# Side-chain replacements in an antibody Fv against a gammaproteobacterial metal-binding protein

The target was a metal-binding protein from Gammaproteobacteria, or possibly one domain of it: MKLLTQKITTAQLKIESPKITLQCNCCKRVEHGTIPVNAFIDAASYMGWRHVTTSHIEIEAACPSCVRELQQFYQSKQASA

The starting Fv, numbered sequentially along each chain, was: VH: QVQLQESGPGLVKPSETLSLTCTVSGFSVTLALRHWVRQAPGKGLEWLGVIYKDGRTYYNTPFTSRLTISVDTSKNQFSLKLSSVTAADTAVYYCAREINNALDHWGQGTLVTVSS VL: EIVLTQSPDFQSVTPKEKVTITCRASQSVENYLHWYQQKPDQSPKLLIKHASTLQSGIPSRFSGSGSGTDFTLTINSLEAEDAATYYCQQSYSNLSTFGQGTKLEIK

In silico complex, binder last:
């Protein structure tokens, strides 16, 4: 199984200007921020937030700890094969 | 492929504890919120509860004193216990996972009958 | 508790017709409203998430709209295989709820 991570975009944000909310679609952890939107995206990406795609599922936004768990899960499946 | 499968006794006596296990494959049980939903024969869907990654649980109000949802990460499973059952608890029980705020995968369902 | 009320409870429909099902929430759920299809003796299947986003693999004849308290599921050009019970579900609250269901039958 292959895992692809990508930078998040505005599609994953809840924007109630000036407030921005980003929710992990795995564990429901929430990050709060404010405009400008591009600065928020860059900071969240630096922290490790990602859009995650596998052959079987698309996760709109995953927080850093969930990204690590996903990467570990897929590494262990590849190694055991 | 992600699969969820319920297992447990199909017949439970009144006043005893209904115990079900959901076995998850193709995905880690820790990477999603884990729900139980039931459906009495001929009736609609009734949400029972959820367990979060951090172990927090939320139970539908009528069940708060009788329901326990737990996770066994070593077996990639999560479980339901419903104590003090009556005939009103006869239903098909589903496990489901939440990703992207919606229940995107459901088990096949298992009928549990509460009868003497 | 957030109550979801669907309308109608039951509808008998002719193939190829447009079908509209509504779901009304007792308070705003923003766009955290999802639609499921359940065929007889089967598990529910996710159709639409966040009011209007079609789930992968679902035919394009299904669509959803609405926000806040009033939501609509639409089936354009009904197929015989669409005979099922349809449920809305809110995930706005940590205490999720389902609507009572809308049963569609084919005339």
């Amino acid at each position: 199984m292959k895992l692809l991570t990508q930078k998040i975009t505005t599609a994953q944000l809840k924007i109630e200007s000036p407030k921005i909310t980003l929710q992990c679609n795995c564990c429901k952890r929430v990050e709060h921020g404010t405009i400008p939107v591009n600065a928020f995206i860059d900071a969240a990406s630096y922290m490790g937030w990602r859009h995650v795609t596998t052959s079987h599922i698309e996760i709109e936004a995953a927080c850093p700890s969930c990204v690590r768990e996903l990467q570990q899960f897929y590494q262990s499946k590849q190694a055991s094969a | 492929q992600v699969q969820l499968q319920e297992s447990g006794p199909g017949l439970v006596k009144p006043s005893e504890t209904l115990s079900l296990t959901c076995t998850v494959s193709g995905f880690s049980v820790t990477l999603a919120l884990r729900h139980w939903v039931r459906q009495a024969p001929g009736k609609g869907l009734e949400w029972l509860g959820v367990i979060y990654k951090d172990g927090r649980t939320y139970y539908n109000t009528p069940f708060t004193s009788r329901l326990t949802i737990s996770v066994d990460t070593s077996k990639n499973q999560f479980s339901l216990k419903l104590s003090s059952v009556t005939a009103a608890d006869t239903a098909v029980y589903y496990c489901a996972r939440e990703i992207n705020n919606a229940l995107d995968h459901w088990g096949q369902g298992t009928l549990v009958t509460v009868s003497s | 508790e957030i109550v979801l009320t669907q309308s109608p409870d039951f509808q008998s429909v002719t193939p190829k017709e447009k079908v509209t099902i509504t779901c009304r929430a007792s308070q705003s759920v923003e766009n955290y409203l999802h639609w499921y299809q359940q065929k007889p003796d089967q598990s529910p299947k996710l159709l639409i998430k966040h009011a209007s986003t079609l789930q992968s693999g679902i035919p394009s004849r299904f669509s959803g709209s609405g926000s806040g308290t009033d939501f609509t599921l639409t089936i354009n050009s009904l197929e015989a295989e669409d005979a099922a019970t349809y449920y809305c579900q809110q995930s706005y609250s940590n205490l999720s709820t389902f609507g009572q269901g809308t049963k569609l039958e084919i005339k």

All structures and binding outcomes were computed predictions rather than measurements.

## 1. Heavy-chain S28T+R34W

In heavy-chain CDR-H1, Ser28 grazed the target's helical Phe73, while Arg34 had no lasting target contact. With S28T+R34W applied, predicted binding was enhanced, and the mutant became the running best.

Thr28 rested against Phe73, whereas Trp34 did not engage the target. Threonine's extra methyl group may have suited the aromatic ring, but neither replacement was tested alone.

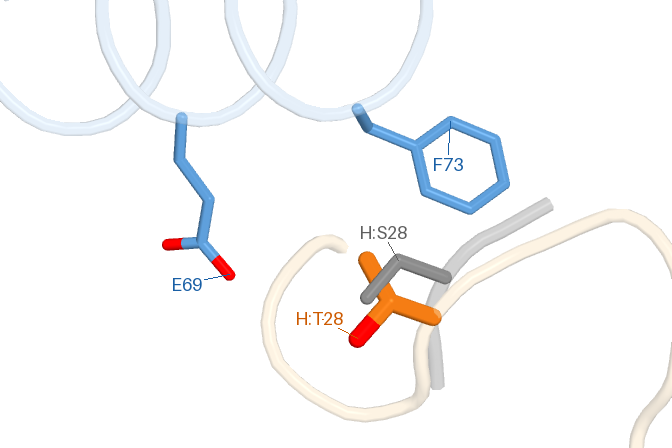
Heavy-chain S28T beside target Glu69 and Phe73, with the old side chain gray, the new one orange and target residues blue. Here and below, any dashes link polar atoms that lie close in one sampled model; the description keeps to bonds found in a majority of the models.

## 2. Heavy-chain T30V+L33V

In the same heavy-chain loop, Thr30 hydrogen-bonded to target Glu69, and Leu33 lay against target Cys27 and Lys28. When T30V+L33V was applied, modelled binding persisted essentially unchanged, and neither replacement was kept.

Val33 preserved leucine's contacts, while Val30, lacking a hydroxyl, only brushed Glu69. The hydrogen bond seemed dispensable, unless the replacements offset each other.

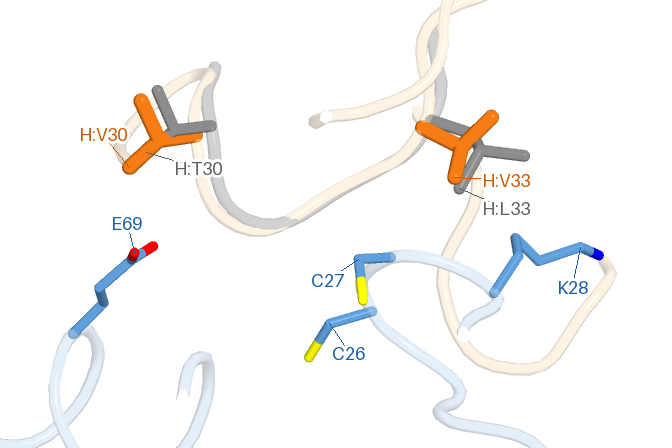
Heavy-chain T30V+L33V with target Cys26, Cys27, Lys28 and Glu69.

## 3. Heavy-chain Y58H+L103F

Neither heavy-chain Tyr58 in CDR-H2 nor Leu103 in CDR-H3 touched the target consistently. The prediction for Y58H+L103F was probably no real difference in affinity, and the running best stood.

His58 and Phe103 likewise formed no stable contacts, which plausibly explained the neutral result.

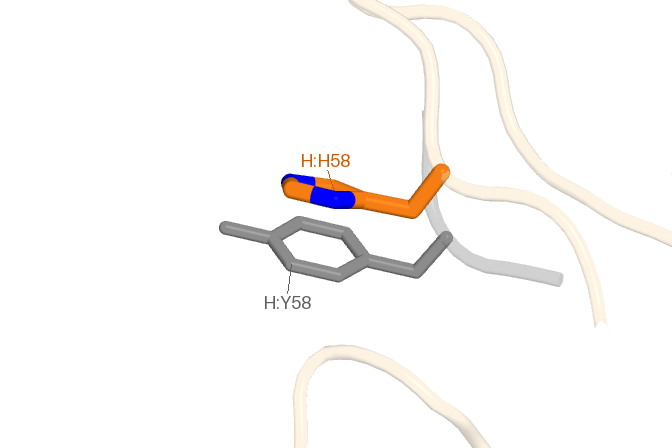
Heavy-chain Y58H, with no target residue near enough to draw.

## 4. Heavy-chain D104V

Heavy-chain Asp104, in CDR-H3, made only glancing contact with target Ile57. Computed binding after D104V was worse than that of the running best, so aspartate stayed.

Val104 had no persistent target contact, and heavy-chain Ile99 lost its contact with Ile57. Elsewhere, heavy-chain Leu33 reached target Cys26, and heavy-chain Lys53 gained a hydrogen bond to target Ser65 and contact with Cys66. These gains apparently fell short; aspartate may have helped hold CDR-H3 in position.

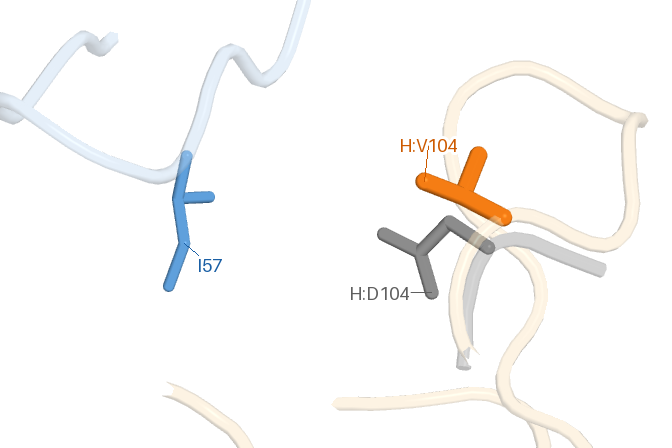
Heavy-chain D104V with target Ile57.

## 5. Heavy-chain T30S

T30S removed a methyl group from heavy-chain Thr30, a hydrogen-bond partner of target Glu69. Once it was made, predicted binding stayed put, and threonine was retained.

Ser30 formed the same hydrogen bond, suggesting that the methyl contributed little.

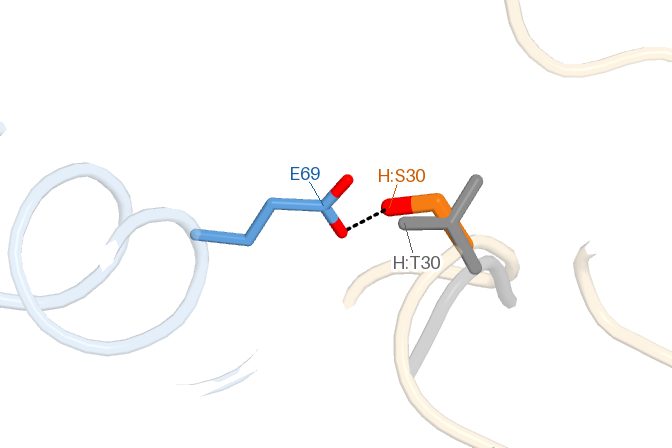
Heavy-chain T30S with target Glu69.

## 6. Heavy-chain Y58N

Y58N put a small amide in place of heavy-chain Tyr58, which had no regular partner on the target. With it applied, binding was predicted to be maintained, and the running best was unchanged.

Asn58 found no partner either. As with histidine, the side chain probably lay too far away to matter.

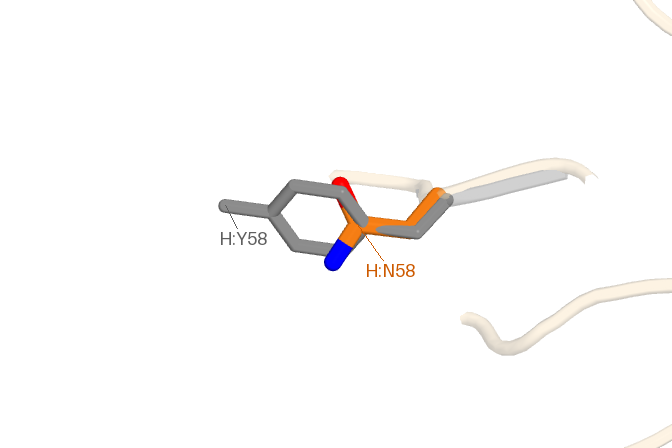
Heavy-chain Y58N, with no target residue within drawing range.

## 7. Heavy-chain N100D

Heavy-chain Asn100, in CDR-H3, hydrogen-bonded to the backbone of target Glu58 and Glu60. When N100D was applied, predicted binding weakened sharply, and the mutant was discarded.

No reliable bound arrangement emerged, so Asp100's contacts could not be assigned. Aspartate matches asparagine in size but exchanges a hydrogen-bond donor for a negative charge, which the glutamates and nearby backbone carbonyls probably repelled.

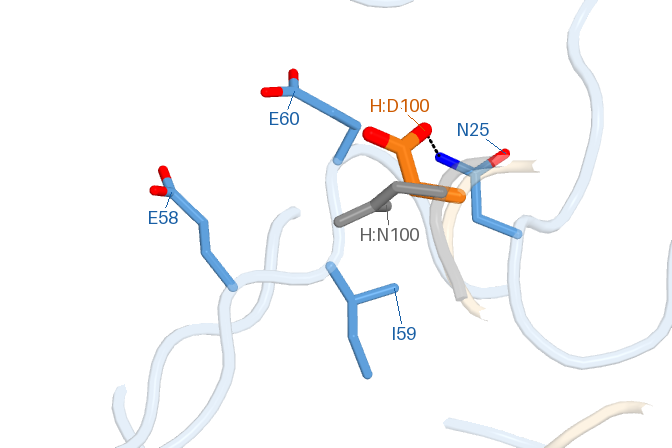
Heavy-chain N100D with target Asn25, Glu58, Ile59 and Glu60.

## 8. Heavy-chain N101H+L103F

In heavy-chain CDR-H3, Asn101 hydrogen-bonded to target Lys28, while Leu103 made no sustained contact. The model's reading of N101H+L103F was a probable loss in affinity, and both replacements were dropped.

His101 kept the hydrogen bond and Phe103 remained unengaged, so the contacts did not explain the loss. The tolerance of L103F in mutant 3 cast suspicion on histidine or the combination, without settling the matter.

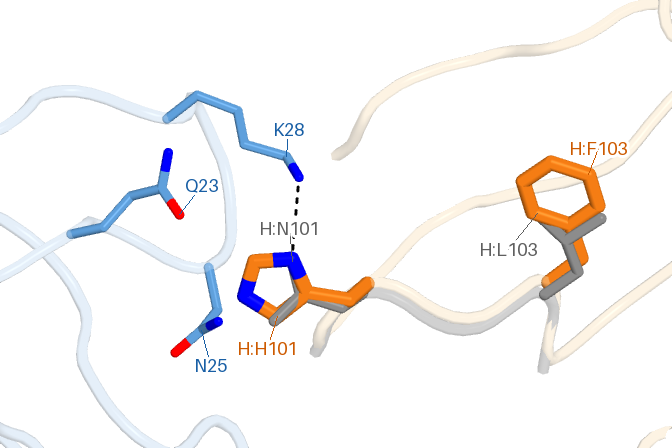
Heavy-chain N101H+L103F with target Gln23, Asn25 and Lys28.

## 9. Heavy-chain N100G

N100G removed the side chain through which heavy-chain Asn100 reached the backbone of target Glu58 and Glu60. Modelled binding afterward was on par with that of the running best, which stood.

Gly100 made a backbone-to-backbone hydrogen bond with target Asn25, while heavy-chain Asn101 lost its bond to target Lys28. The amide at position 100 thus appeared expendable, pointing to charge as aspartate's problem.

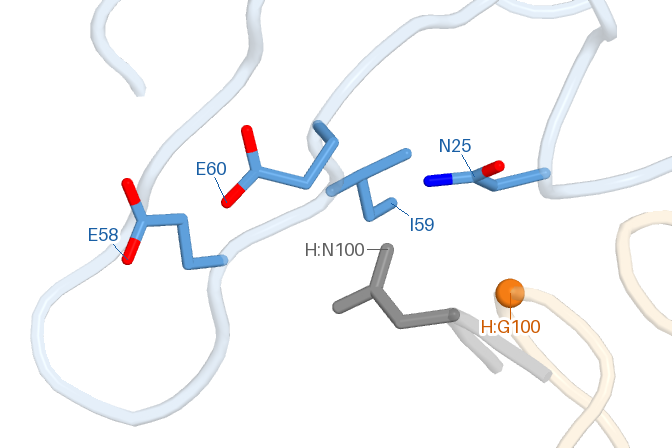
Heavy-chain N100G with target Asn25, Glu58, Ile59 and Glu60.

## 10. Heavy-chain L31V

Heavy-chain Leu31, in CDR-H1, leaned on the target's helical Cys66, Glu69 and Leu70. Once L31V was made, predicted binding went up greatly, and the mutant became the running best.

Val31 touched target Cys26, Glu69 and Leu70, and heavy-chain Lys53 gained a hydrogen bond to target Ser65 and contact with Cys66. The shorter, beta-branched side chain may have seated better between the target's helix and cysteine-bearing loop. The Lys53 contacts alone seemed insufficient, having also appeared with the unfavorable D104V.

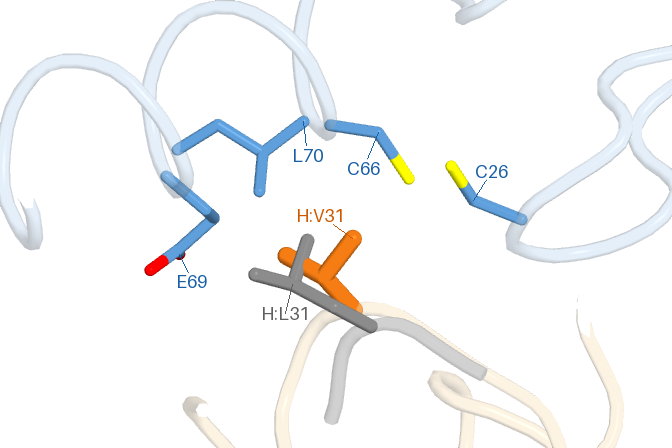
Heavy-chain L31V with target Cys26, Cys66, Glu69 and Leu70.

## 11. Heavy-chain N101F

In the new running best, heavy-chain Asn101 only skimmed target Gln23, Asn25 and Lys28. The computed verdict on N101F was probably no real change in affinity, and it was not adopted.

Phe101 pressed more fully against those residues. Covering such polar groups with a nonpolar ring may have cost as much as it gained.

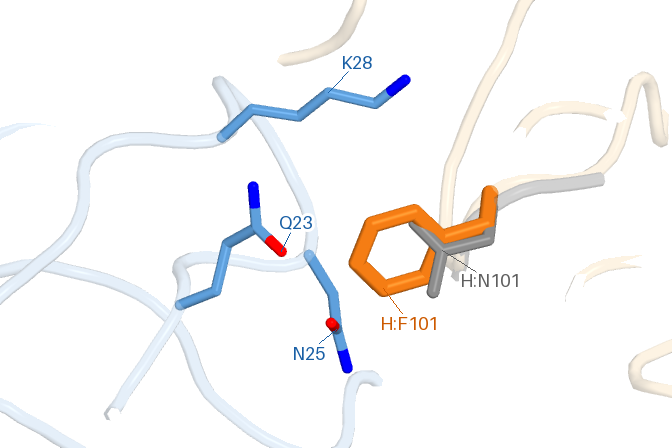
Heavy-chain N101F with target Gln23, Asn25 and Lys28.

## 12. Heavy-chain F27W

Heavy-chain Phe27, in CDR-H1, rested on target Leu70. With F27W applied, predicted binding was enhanced, and the replacement joined the running best.

Trp27 retained Leu70 and extended to target Thr54, His56, Ile57 and Ile59. The larger indole probably helped by bridging nonpolar surfaces of the helix and strand.

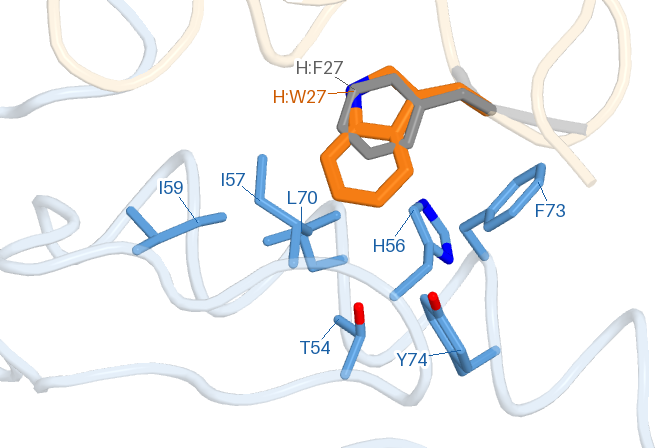
Heavy-chain F27W with target Thr54, His56, Ile57, Ile59, Leu70, Phe73 and Tyr74.

## 13. Heavy-chain W27F + light-chain E30W

Heavy-chain Trp27 covered that broad patch, while light-chain Glu30, in CDR-L1, formed a salt bridge with target Lys14. When W27F+E30W was applied, modelled binding weakened, and the running best stood.

Heavy-chain Phe27 reached only target Leu70, and light-chain Trp30 lay against Lys14 without pairing its charge. Undoing the previous gain could have accounted for the decline, leaving the effect of E30W unresolved.

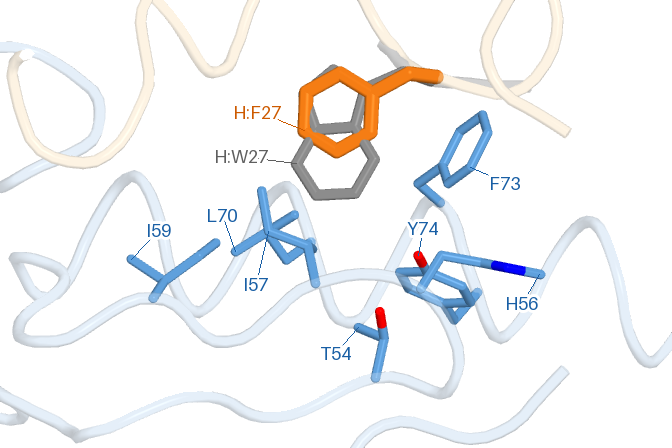
Heavy-chain W27F with target Thr54, His56, Ile57, Ile59, Leu70, Phe73 and Tyr74.

## 14. Heavy-chain L33Y

Heavy-chain Leu33 shared a backbone-to-backbone hydrogen bond with target Cys26 and nestled against Cys27 and Lys28. Predicted binding after L33Y was far worse than that of the running best, so leucine stayed.

Tyr33 touched the same residues and hydrogen-bonded to the backbone of Cys27 and Lys28, but the bond to Cys26 disappeared. Since valine had been tolerated, the bulky ring probably disturbed the close approach of the two backbones.

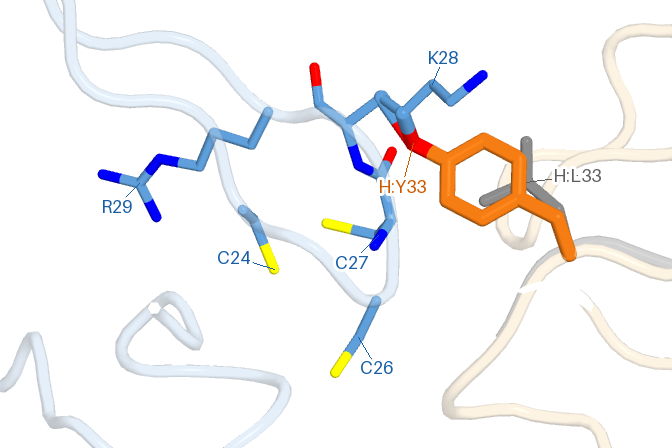
Heavy-chain L33Y with target Cys24, Cys26, Cys27, Lys28 and Arg29.

## 15. Heavy-chain N100S

Heavy-chain Asn100 now hydrogen-bonded to the backbone of target Asn25, Glu58 and Glu60. Once N100S was made, computed binding held level, and asparagine was retained.

Ser100 kept the backbone bond to Asn25 and lay against that residue. Heavy-chain Ala32 and Leu33 lost their backbone bonds to target Cys26, and heavy-chain Ile99 lost contact with target Ile59. Why these losses cost so little was unclear, but the result fitted a tolerance for small, uncharged residues here.

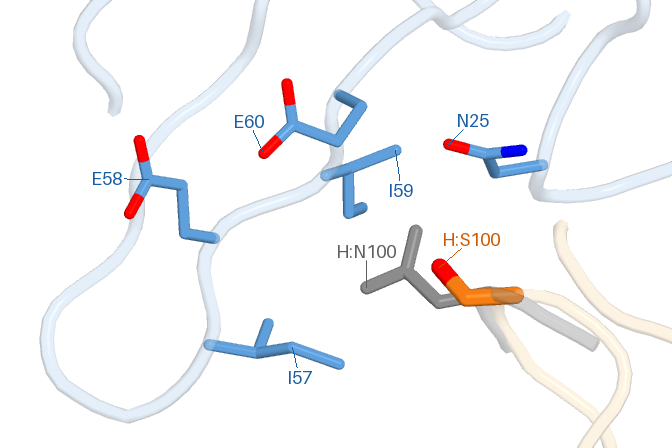
Heavy-chain N100S with target Asn25, Ile57, Glu58, Ile59 and Glu60.

## What the predictions favored

The overall best carried heavy-chain F27W+S28T+L31V+R34W and was predicted to bind far better than the start, with a confidently modelled interface: VH: QVQLQESGPGLVKPSETLSLTCTVSGWTVTVALWHWVRQAPGKGLEWLGVIYKDGRTYYNTPFTSRLTISVDTSKNQFSLKLSSVTAADTAVYYCAREINNALDHWGQGTLVTVSS VL: EIVLTQSPDFQSVTPKEKVTITCRASQSVENYLHWYQQKPDQSPKLLIKHASTLQSGIPSRFSGSGSGTDFTLTINSLEAEDAATYYCQQSYSNLSTFGQGTKLEIK

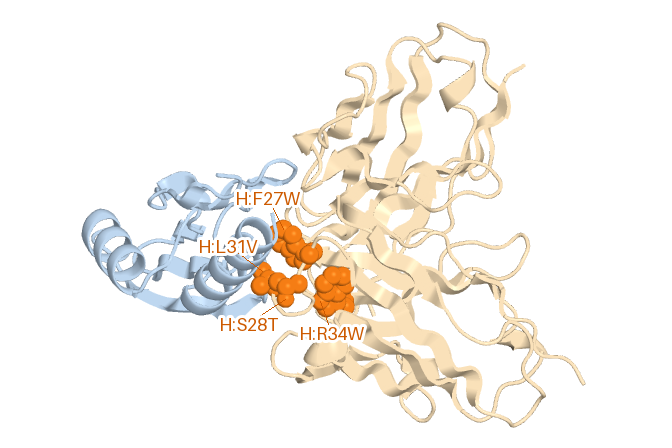
The final complex, with the target pale blue, the binder pale orange and side chains that differ from the start as orange spheres.

The predictions favored side chains sized to each site in heavy-chain CDR-H1: a broad tryptophan at 27 spanning target Ile57, Ile59 and Leu70, a compact valine at 31, and an aliphatic residue at 33 beside target Cys27 and Lys28. Heavy-chain Thr28 met target Phe73, although its benefit was never separated from that of R34W.

Around these, heavy-chain Ile99 supplied nonpolar contact, and salt bridges joined heavy-chain Lys53 to target Glu69, heavy-chain Glu98 to target Lys28, and light-chain Glu30 to target Lys14; none was tested individually. Heavy-chain position 100 accepted asparagine, glycine or serine, while heavy-chain positions 30 and 58 tolerated the replacements tried.

The heavy-chain changes most disfavored were a negative charge at 100 and a bulky tyrosine at 33, followed by valine in place of Asp104 and the pair N101H+L103F. Added contact alone did not ensure better predicted binding: this target appeared to reward bulk over its nonpolar patch and compact side chains beside its cysteine-bearing loop.